Target, the HalOD1 output domain-containing protein from an unclassified Haladaptatus (possibly just one domain of it): MCANRASAVALEALVQYDDLDLDEMGLRLYDLVDPEALDSLFCHQEESAPSVEFEVCDATVHVWQSDGEIRARVNDEHD

Starting antibody Fv: VH: EVQLVESGGGLVQPGGSLRLSCAASGYTFSDLIYHWVRQAPGKGLEWVGMIDPKKGEIRFNPNFKDRFTISADTSKNTAYLQMNSLRAEDTAVYYCATSMRPKLPIEYWGQGTLVTVSS VL: DIQMTQSPSSLSASVGDRVTITCKSSQSLFHEYLDIDLLAWYQQKPGKAPKLLIYWGDLLQSGVPSRFSGSGSGTDFTLTISSLQPEDFATYYCQQFYSTPWTFGQGTKVEIK

Predicted complex (target, then binder):
């Protein structure tokens, strides 16, 4: 079991990303991805590490599991 | 890793002035928000204020607004707390600390520097 | 200003005990667009700077043991240590960062019984 939920780790990456402001845009994380579904995909005892991507405006949020930890980053490359 | 080193503390008489320095390393200086937090002997923590060098924003605890000034010099990787009209109740350990964004917590703290205001 | 009130001011406990500390804010700390509470918990040992334990109400800071957990939302928050260790005897502070001035609770000292 991981210490933190995938949805929280994703949100932290979004908060750190300078080119997006969910508050200013009137968006909630729930509007972008189902946080309960996202959380259910990670930190299981399986051979492969899960990886999920979802889009926010002009950016992509990548959430993945590595070495028993959930990680996230935001990239502004799309198209 | 972020490292913060405070300096400039010492003994000062009431009514005096003192400038504290917070030398930062281990991260791009202007990408962090710098906070000053103080702790009187045997007491709790009190937020003094903050500066975001990238945006040029400064926020203060109203209790200090007319006596203290916060600044930063990016070329020296240093944040400053200028304290004027010092009083005995300003005696405290003064910490420099950092956060990355307004919605993220203070994460890294310096060791603190002691300011003693006494006749 | 948002006032932060901790309970208790001090407590005595033994190694292995479950410890709970509460923190109440005078206003909601919940950010409705981000669905987070802008509240943090810090540990401070004598002569040392505070150390971040928990943020956003319930997120564990990297490197902090999993026996620490945060719960609550809005105005009522709890820090729990599930099995107290010798290194956990310290003073604990909650802190709001919802609006300036940022404010701390008065602290809770956890002592060896």
């Amino acid at each position: 079991m991981c210490a933190n939920r995938a949805s929280a780790v994703a949100l932290e990456a979004l908060v750190q990303y300078d080119d997006l402001d969910l508050d200013e845009m009137g968006l909630r994380l729930y509007d972008l991805v189902d946080p309960e579904a996202l959380d259910s995909l990670f930190c299981h005892q399986e051979e492969s590490a899960p990886s999920v991507e979802f889009e926010v405006c002009d950016a992509t949020v990548h959430v993945w599991q590595s070495d028993g930890e959930i990680r996230a980053r935001v990239n502004d490359e799309h198209d | 890793e972020v490292q913060l080193v405070e300096s400039g503390g010492g003994l000062v008489q009431p009514g005096g002035s003192l400038r504290l320095s917070c030398a930062a390393s281990g991260y791009t200086f202007s990408d962090l928000i710098y906070h000053w937090v103080r702790q009187a002997p045997g007491k709790g923590l009190e937020w003094v204020g903050m500066i975001d060098p990238k945006k040029g924003e400064i926020r203060f605890n109203p209790n200090f607004k007319d006596r203290f000034t916060i600044s930063a010099d990016t070329s020296k990787n240093t944040a400053y707390l200028q304290m004027n009209s010092l009083r005995a109740e300003d005696t405290a350990v003064y910490y420099c600390a950092t956060s990355m964004r307004p919605k993220l917590p203070i994460e890294y703290w310096g060791q603190g520097t002691l300011v003693t205001v006494s006749s | 200003d948002i006032q932060m009130t901790q309970s208790p001011s001090s407590l005595s406990a033994s190694v292995g005990d479950r410890v709970t500390i509460t923190c109440k804010s005078s206003q909601s700390l919940f950010h409705e667009y981000l669905d987070i509470d802008l509240l943090a918990w810090y540990q401070q040992k004598p002569g040392k700077a505070p150390k971040l334990l928990i943020y956003w109400g319930d997120l564990l800071q990297s490197g902090v043991p999993s026996r620490f957990s945060g719960s609550g939302s809005g105005t009522d928050f709890t820090l729990t240590i599930s099995s107290l260790q010798p290194e956990d005897f310290a003073t604990y502070y909650c802190q709001q960062f919802y609006s300036t001035p940022w404010t701390f609770g008065q602290g809770t000292k956890v002592e060896i019984k």

H: and L: mark the antibody's heavy and light chains, each numbered sequentially, and unprefixed residues belong to the target. Every structure and binding effect here was computed, so however plausible, none is a measurement.

The site centered on a helical stretch carrying A8, L11, E12, V15 and Q16, flanked by N4 and R5 on one side and D18, L22, D23 and R28 on the other. In the starting model, CDR-H3 covered V15 and Q16, CDR-L2 lay along A3 to V15, and CDR-L1 reached from L11 to R28. Salt bridges joined H:K54 and H:R101 to D18, L:D58 to R5, and L:D35 to R28. This design was the first baseline.

## Trial 1: L:Y33

Swapping in L:Y33→W left predicted binding about the same, and the baseline stood. Both rings in this CDR-L1 position rested against D23 and G26, so the larger indole found no new partner.

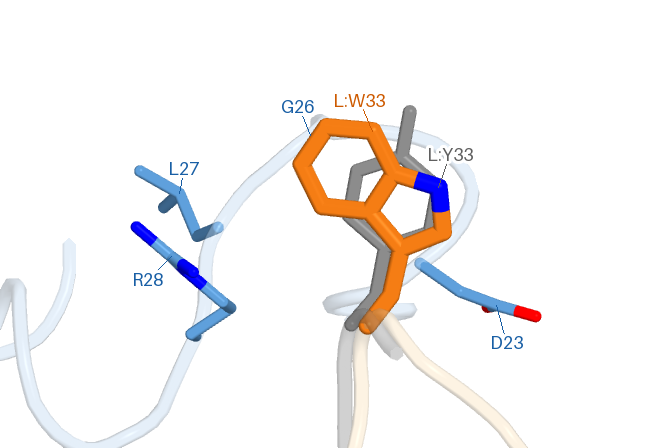
L:Y33→W beside D23, G26, L27 and R28, with the old side chain gray, the new one orange and target residues blue. Only one of the repeated predictions is pictured each time, with dashes for its possible hydrogen bonds; some don't hold up in repeat predictions, and the text doesn't count them.

## Trial 2: H:R101, H:L104, L:E32, L:Y55

According to the model, H:R101→F, H:L104→V, L:E32→Y and L:Y55→F together likely cut binding sharply, and were dropped. The variant could not be placed reliably, so only the old contacts offer clues. Phenylalanine could replace neither the H:R101 salt bridge to D18 nor the L:Y55 hydrogen bond to E12. Valine also offered less reach toward V15 and Q16 than H:L104.

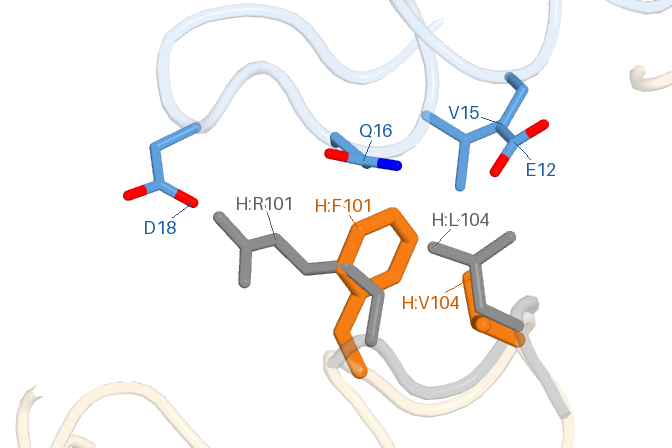
H:R101→F and H:L104→V laid onto the earlier pose, near E12, V15, Q16 and D18.

## Trial 3: H:R101, L:D35, L:D58, L:L59

With H:R101→L, L:D35→Y, L:D58→T and L:L59→W, predicted affinity sank far below the baseline, and the set was discarded. Again no trustworthy pose emerged. The mutations removed charged partners of D18, R28 and R5, and put a bulky ring where leucine had met N4 and A8. Any of these could have contributed.

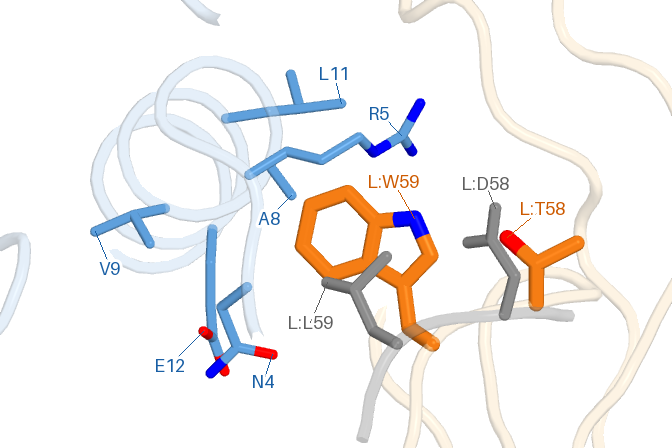
L:L59→W and L:D58→T near N4, R5, A8 and E12.

## Trial 4: H:R101, L:Y55

Introducing H:R101→K and L:Y55→R gave a stronger predicted binder, which became the baseline. Lysine kept the D18 salt bridge and the contacts with V15 and Q16, giving up only a hydrogen bond to the Q16 backbone. At framework position L:55, arginine turned a hydrogen bond with E12 into a salt bridge.

Elsewhere, H:L104 reached E12 and L:S62 hydrogen-bonded to E69, while L:L60 left A3. Positive charges suit these acidic partners, but the credit belonged to the pair.

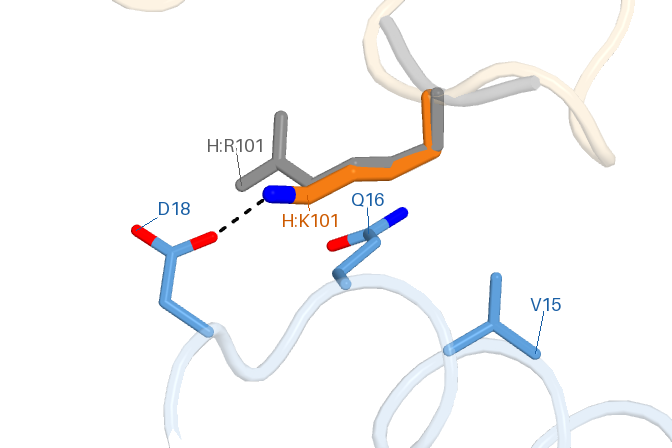
H:R101→K beside V15, Q16 and D18.

## Trial 5: H:M100, L:D35, L:R55, L:L59

The model suggested that H:M100→S, L:D35→N, L:R55→Y and L:L59→V likely enhanced binding, and all four were carried forward. In CDR-H3, methionine had made no steady contact, whereas the small serine hydrogen-bonded to Q16. L:D35, by now only grazing Y30, became an asparagine that settled against it. Tyrosine restored the original hydrogen bond to E12, and valine kept N4 but lost A8.

L:Y33 also gained a backbone-to-backbone hydrogen bond with L29 and L:I36 met L11, while the E69 bond disappeared. A better-seated CDR-L1 may have helped, and the E12 salt bridge appeared dispensable.

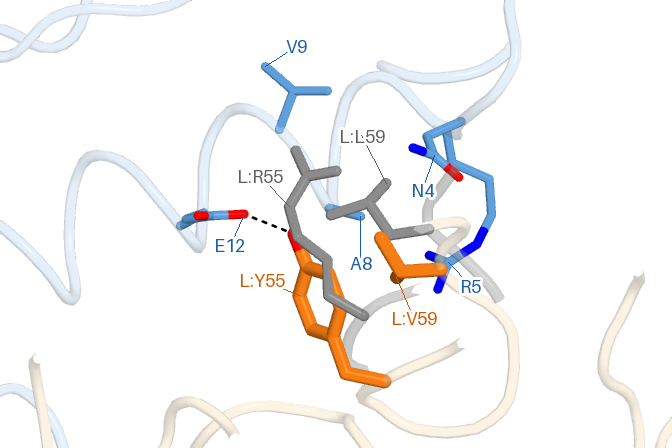
L:L59→V and L:R55→Y near N4, R5, A8 and E12.

## Trial 6: L:L34

The L:L34→F variant's affinity probably stayed level with the baseline, so leucine remained. Phenylalanine kept the hydrophobic contacts with L11 and L22 and added D23, but L:H31 stopped leaning on D23. That exchange may have left little net gain.

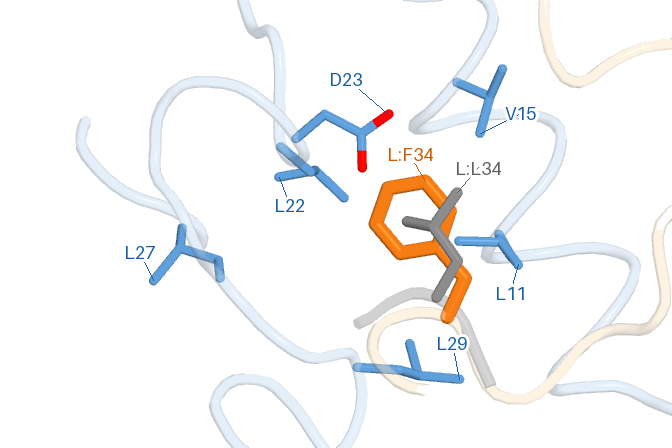
L:L34→F among L11, V15, L22, D23 and L29.

## Trial 7: L:Y55, L:V59

Swapping in L:Y55→R and L:V59→K left a far weaker predicted binder with no dependable pose, and both were rejected. Tyrosine had bonded to E12 and valine had touched N4. Since L:R55 had been part of an improvement in trial 4, suspicion falls on the lysine, a positive charge near R5, or on the combination. Neither was tested alone.

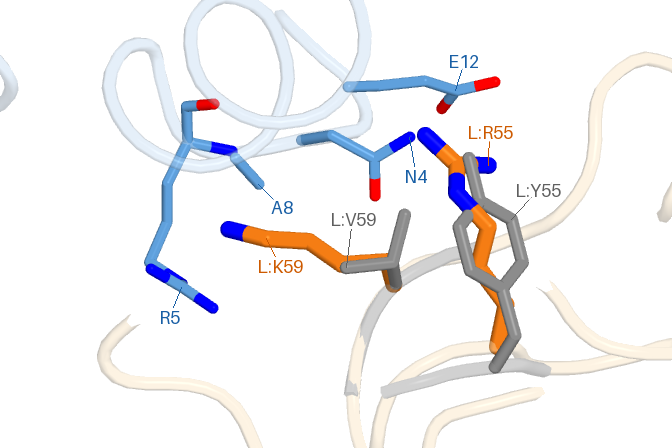
L:V59→K and L:Y55→R laid onto the earlier pose, near N4, R5, A8 and E12.

## Trial 8: L:H31

Going by the model, L:H31→N likely enhanced binding, and it joined the baseline. Histidine had both hydrogen-bonded to D23 and pressed against it. Asparagine kept just the hydrogen bond, while nearby L:Y33 gained L27. A compact amide may satisfy the carboxylate while leaving the loop room to settle.

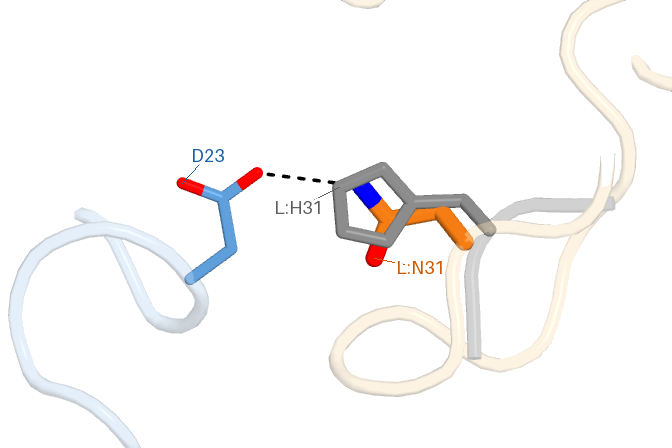
L:H31→N beside D23.

## Trial 9: H:K103, H:I106, L:N31, L:D58

Combining H:K103→D, H:I106→L, L:N31→S and L:D58→S sent predicted affinity far below the baseline, which was kept. No reliable complex was modelled. H:K103 had been forming a salt bridge with D23, so aspartate there would be expected to repel it. The serines replaced D23's hydrogen-bond partner and R5's counter-charge, while H:I106 had no steady contact to lose.

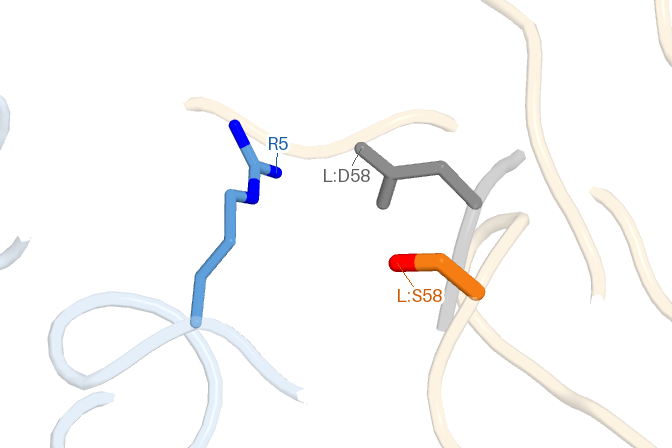
L:D58→S beside R5.

## Trial 10: L:N31, L:L34

Putting in L:N31→Y and L:L34→I made a weaker predicted binder, and neither was retained. Tyrosine still hydrogen-bonded to D23 and also lay against it, and isoleucine still met L11 and L22. The losses were next door: H:K103 lost its D23 salt bridge, and L:Y33 lost G26 and L27. The larger ring or the branched isoleucine may have displaced these neighbors.

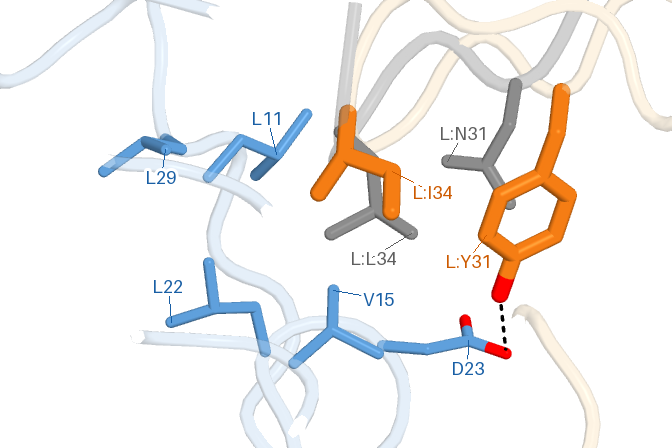
L:L34→I and L:N31→Y near L11, V15, L22, D23 and L29.

## Trial 11: H:L104, L:F30, L:N31, L:D58

The model indicated that H:L104→T, L:F30→Y, L:N31→S and L:D58→S likely diminished binding greatly, so the baseline held. Leucine had covered E12, V15 and Q16, but threonine only brushed the last two. The serines lost the D23 hydrogen bond and the R5 salt bridge, and neither ring at L:30 engaged the target steadily.

L:Y33 also lost R28, and L:W56 lost A8. The three shortened side chains seemed unable to do their predecessors' jobs, though their shares could not be separated.

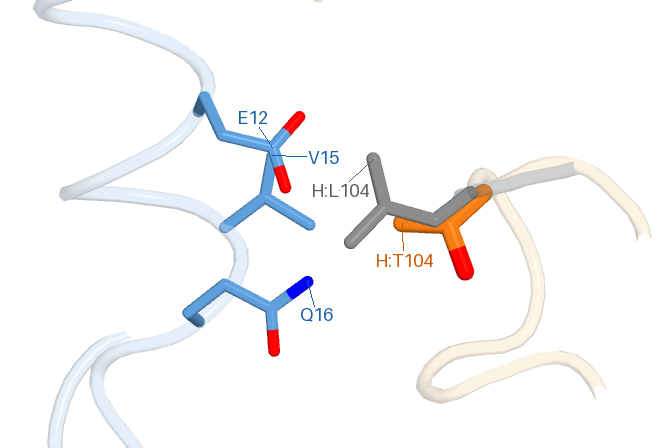
H:L104→T beside E12, V15 and Q16.

## Trial 12: H:S100, H:L104, L:L34, L:D58

For H:S100→R, H:L104→F, L:L34→M and L:D58→N, affinity probably fell far below the baseline, and the set was dropped. Arginine traded the Q16 hydrogen bond for an E12 salt bridge, while phenylalanine and methionine kept the leucines' partners. Asparagine, shaped like aspartate but uncharged, hardly engaged R5.

Both H:K101 and L:W56 lost V15, and L:W56 also lost A8. Added bulk in CDR-H3 may have pushed them off the helix, compounding the lost R5 bridge.

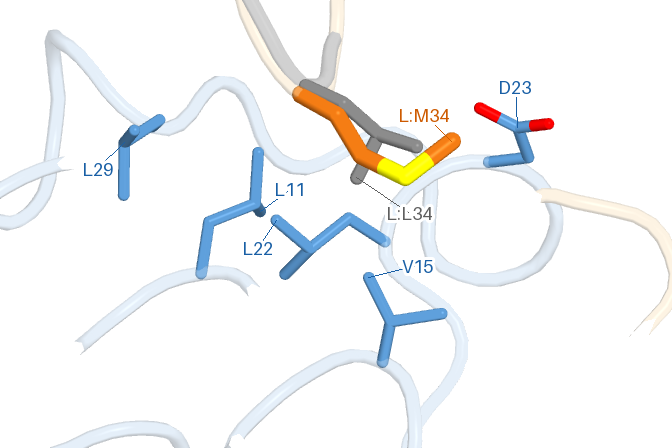
L:L34→M among L11, V15, L22, D23 and L29.

## Trial 13: H:I106

Swapping in H:I106→L gave an about equally good predicted binder, so isoleucine stayed. Neither residue touched the target steadily, although L:W56 lost A8. This mutation was therefore unlikely to have driven the drop in trial 9.

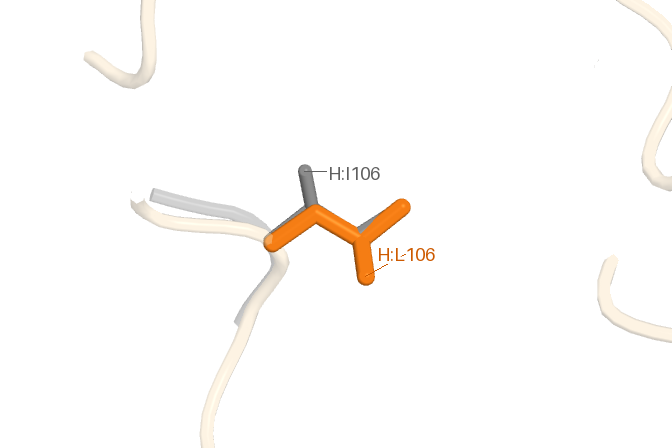
H:I106→L, with no target residue close enough to be drawn.

## Trial 14: L:N35

From what the model showed, L:N35→M likely had little effect on binding, and it was not adopted. Asparagine only skimmed P35 in this baseline, while the longer methionine lay against Y30 and P35. Extra nonpolar contact at this edge brought no clear benefit.

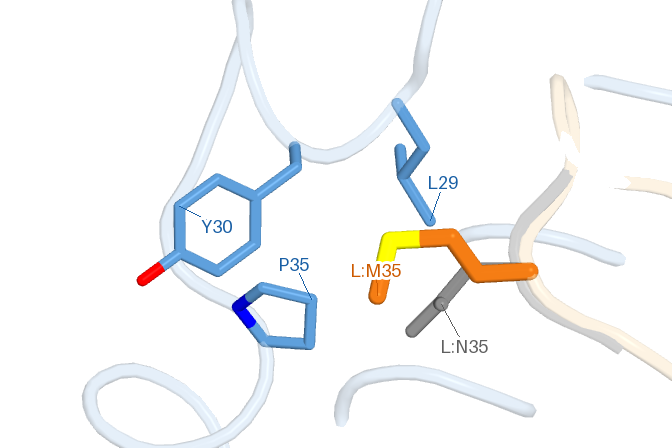
L:N35→M near L29, Y30 and P35.

## Trial 15: L:W56

The L:W56→L variant's affinity probably dropped below the baseline, so tryptophan was kept. Its broad ring in CDR-L2 had spanned A8, L11, E12 and V15, whereas leucine held none of them steadily. A new contact between L:N35 and L29 did not compensate. Covering this helix face apparently took size as well as hydrophobicity.

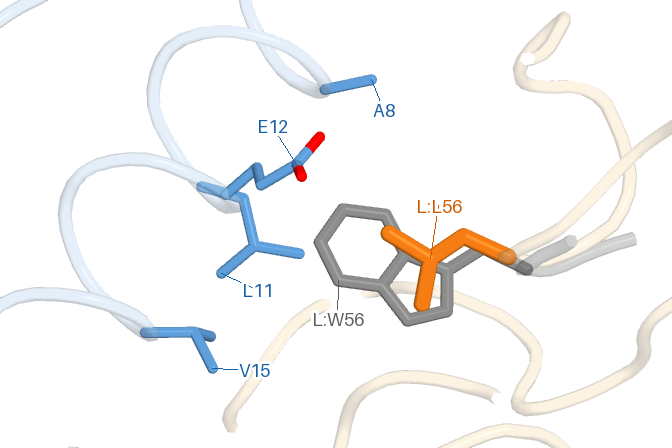
L:W56→L facing A8, L11, E12 and V15.

## Trial 16: L:I36

Introducing L:I36→V produced a stronger predicted binder, which became the baseline. Valine, one carbon smaller, still touched L11. H:K103 gained close contact with D23 on top of its salt bridge, and L:W56 lost A8. A subtle reseating is possible, but these contacts do not clearly explain the gain.

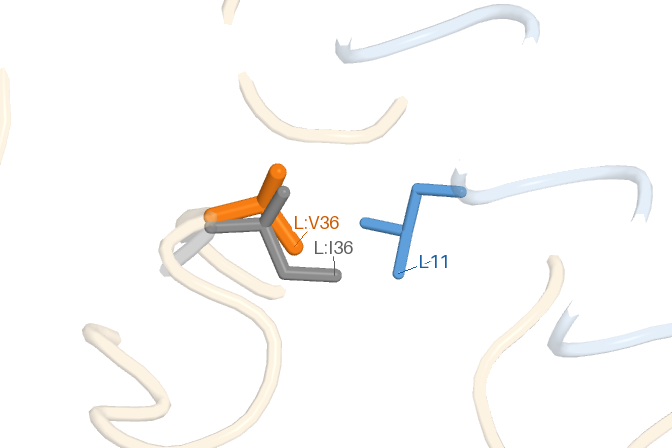
L:I36→V beside L11.

## The resulting design

The best design came from trial 16 and carried H:M100→S, H:R101→K, L:H31→N, L:D35→N, L:I36→V and L:L59→V. It was predicted to bind far better than the start, with a confidently modelled interface.

Final sequence: VH: EVQLVESGGGLVQPGGSLRLSCAASGYTFSDLIYHWVRQAPGKGLEWVGMIDPKKGEIRFNPNFKDRFTISADTSKNTAYLQMNSLRAEDTAVYYCATSSKPKLPIEYWGQGTLVTVSS VL: DIQMTQSPSSLSASVGDRVTITCKSSQSLFNEYLNVDLLAWYQQKPGKAPKLLIYWGDVLQSGVPSRFSGSGSGTDFTLTISSLQPEDFATYYCQQFYSTPWTFGQGTKVEIK

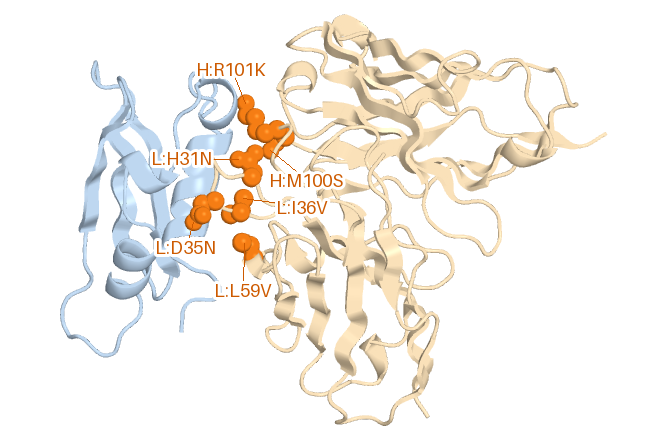
The final complex, with the target pale blue, the binder pale orange and side chains that differ from the start as orange spheres.

## What the target wants

The predictions favored hydrophobic cover over L11, V15 and L22: a broad aromatic at L:W56, leucine at H:L104, leucine or phenylalanine at L:34, and a compact valine at L:V36. An aromatic at L:33 lay along the D23 to R28 stretch, with its backbone bonded to L29.

Around that core, they favored matched polar partners: H:K54 and H:K101 for D18, H:K103 and the small amide of L:N31 for D23, H:S100 for Q16, L:Y55 for E12, and L:D58 for R5. Of these, only L:N31 was isolated by a single mutation. Every variant that replaced L:D58 or removed the charge at H:101 fared far worse, though always alongside other changes.

The models argued against shrinking L:W56 and, less directly, against stripping salt bridges, placing like charges near R5 or D23, and crowding L:31 or CDR-H3. Larger side chains at L:33, L:34 and L:35 brought no predicted gain, whereas both single mutations that improved predicted binding made a side chain smaller while preserving its main interaction.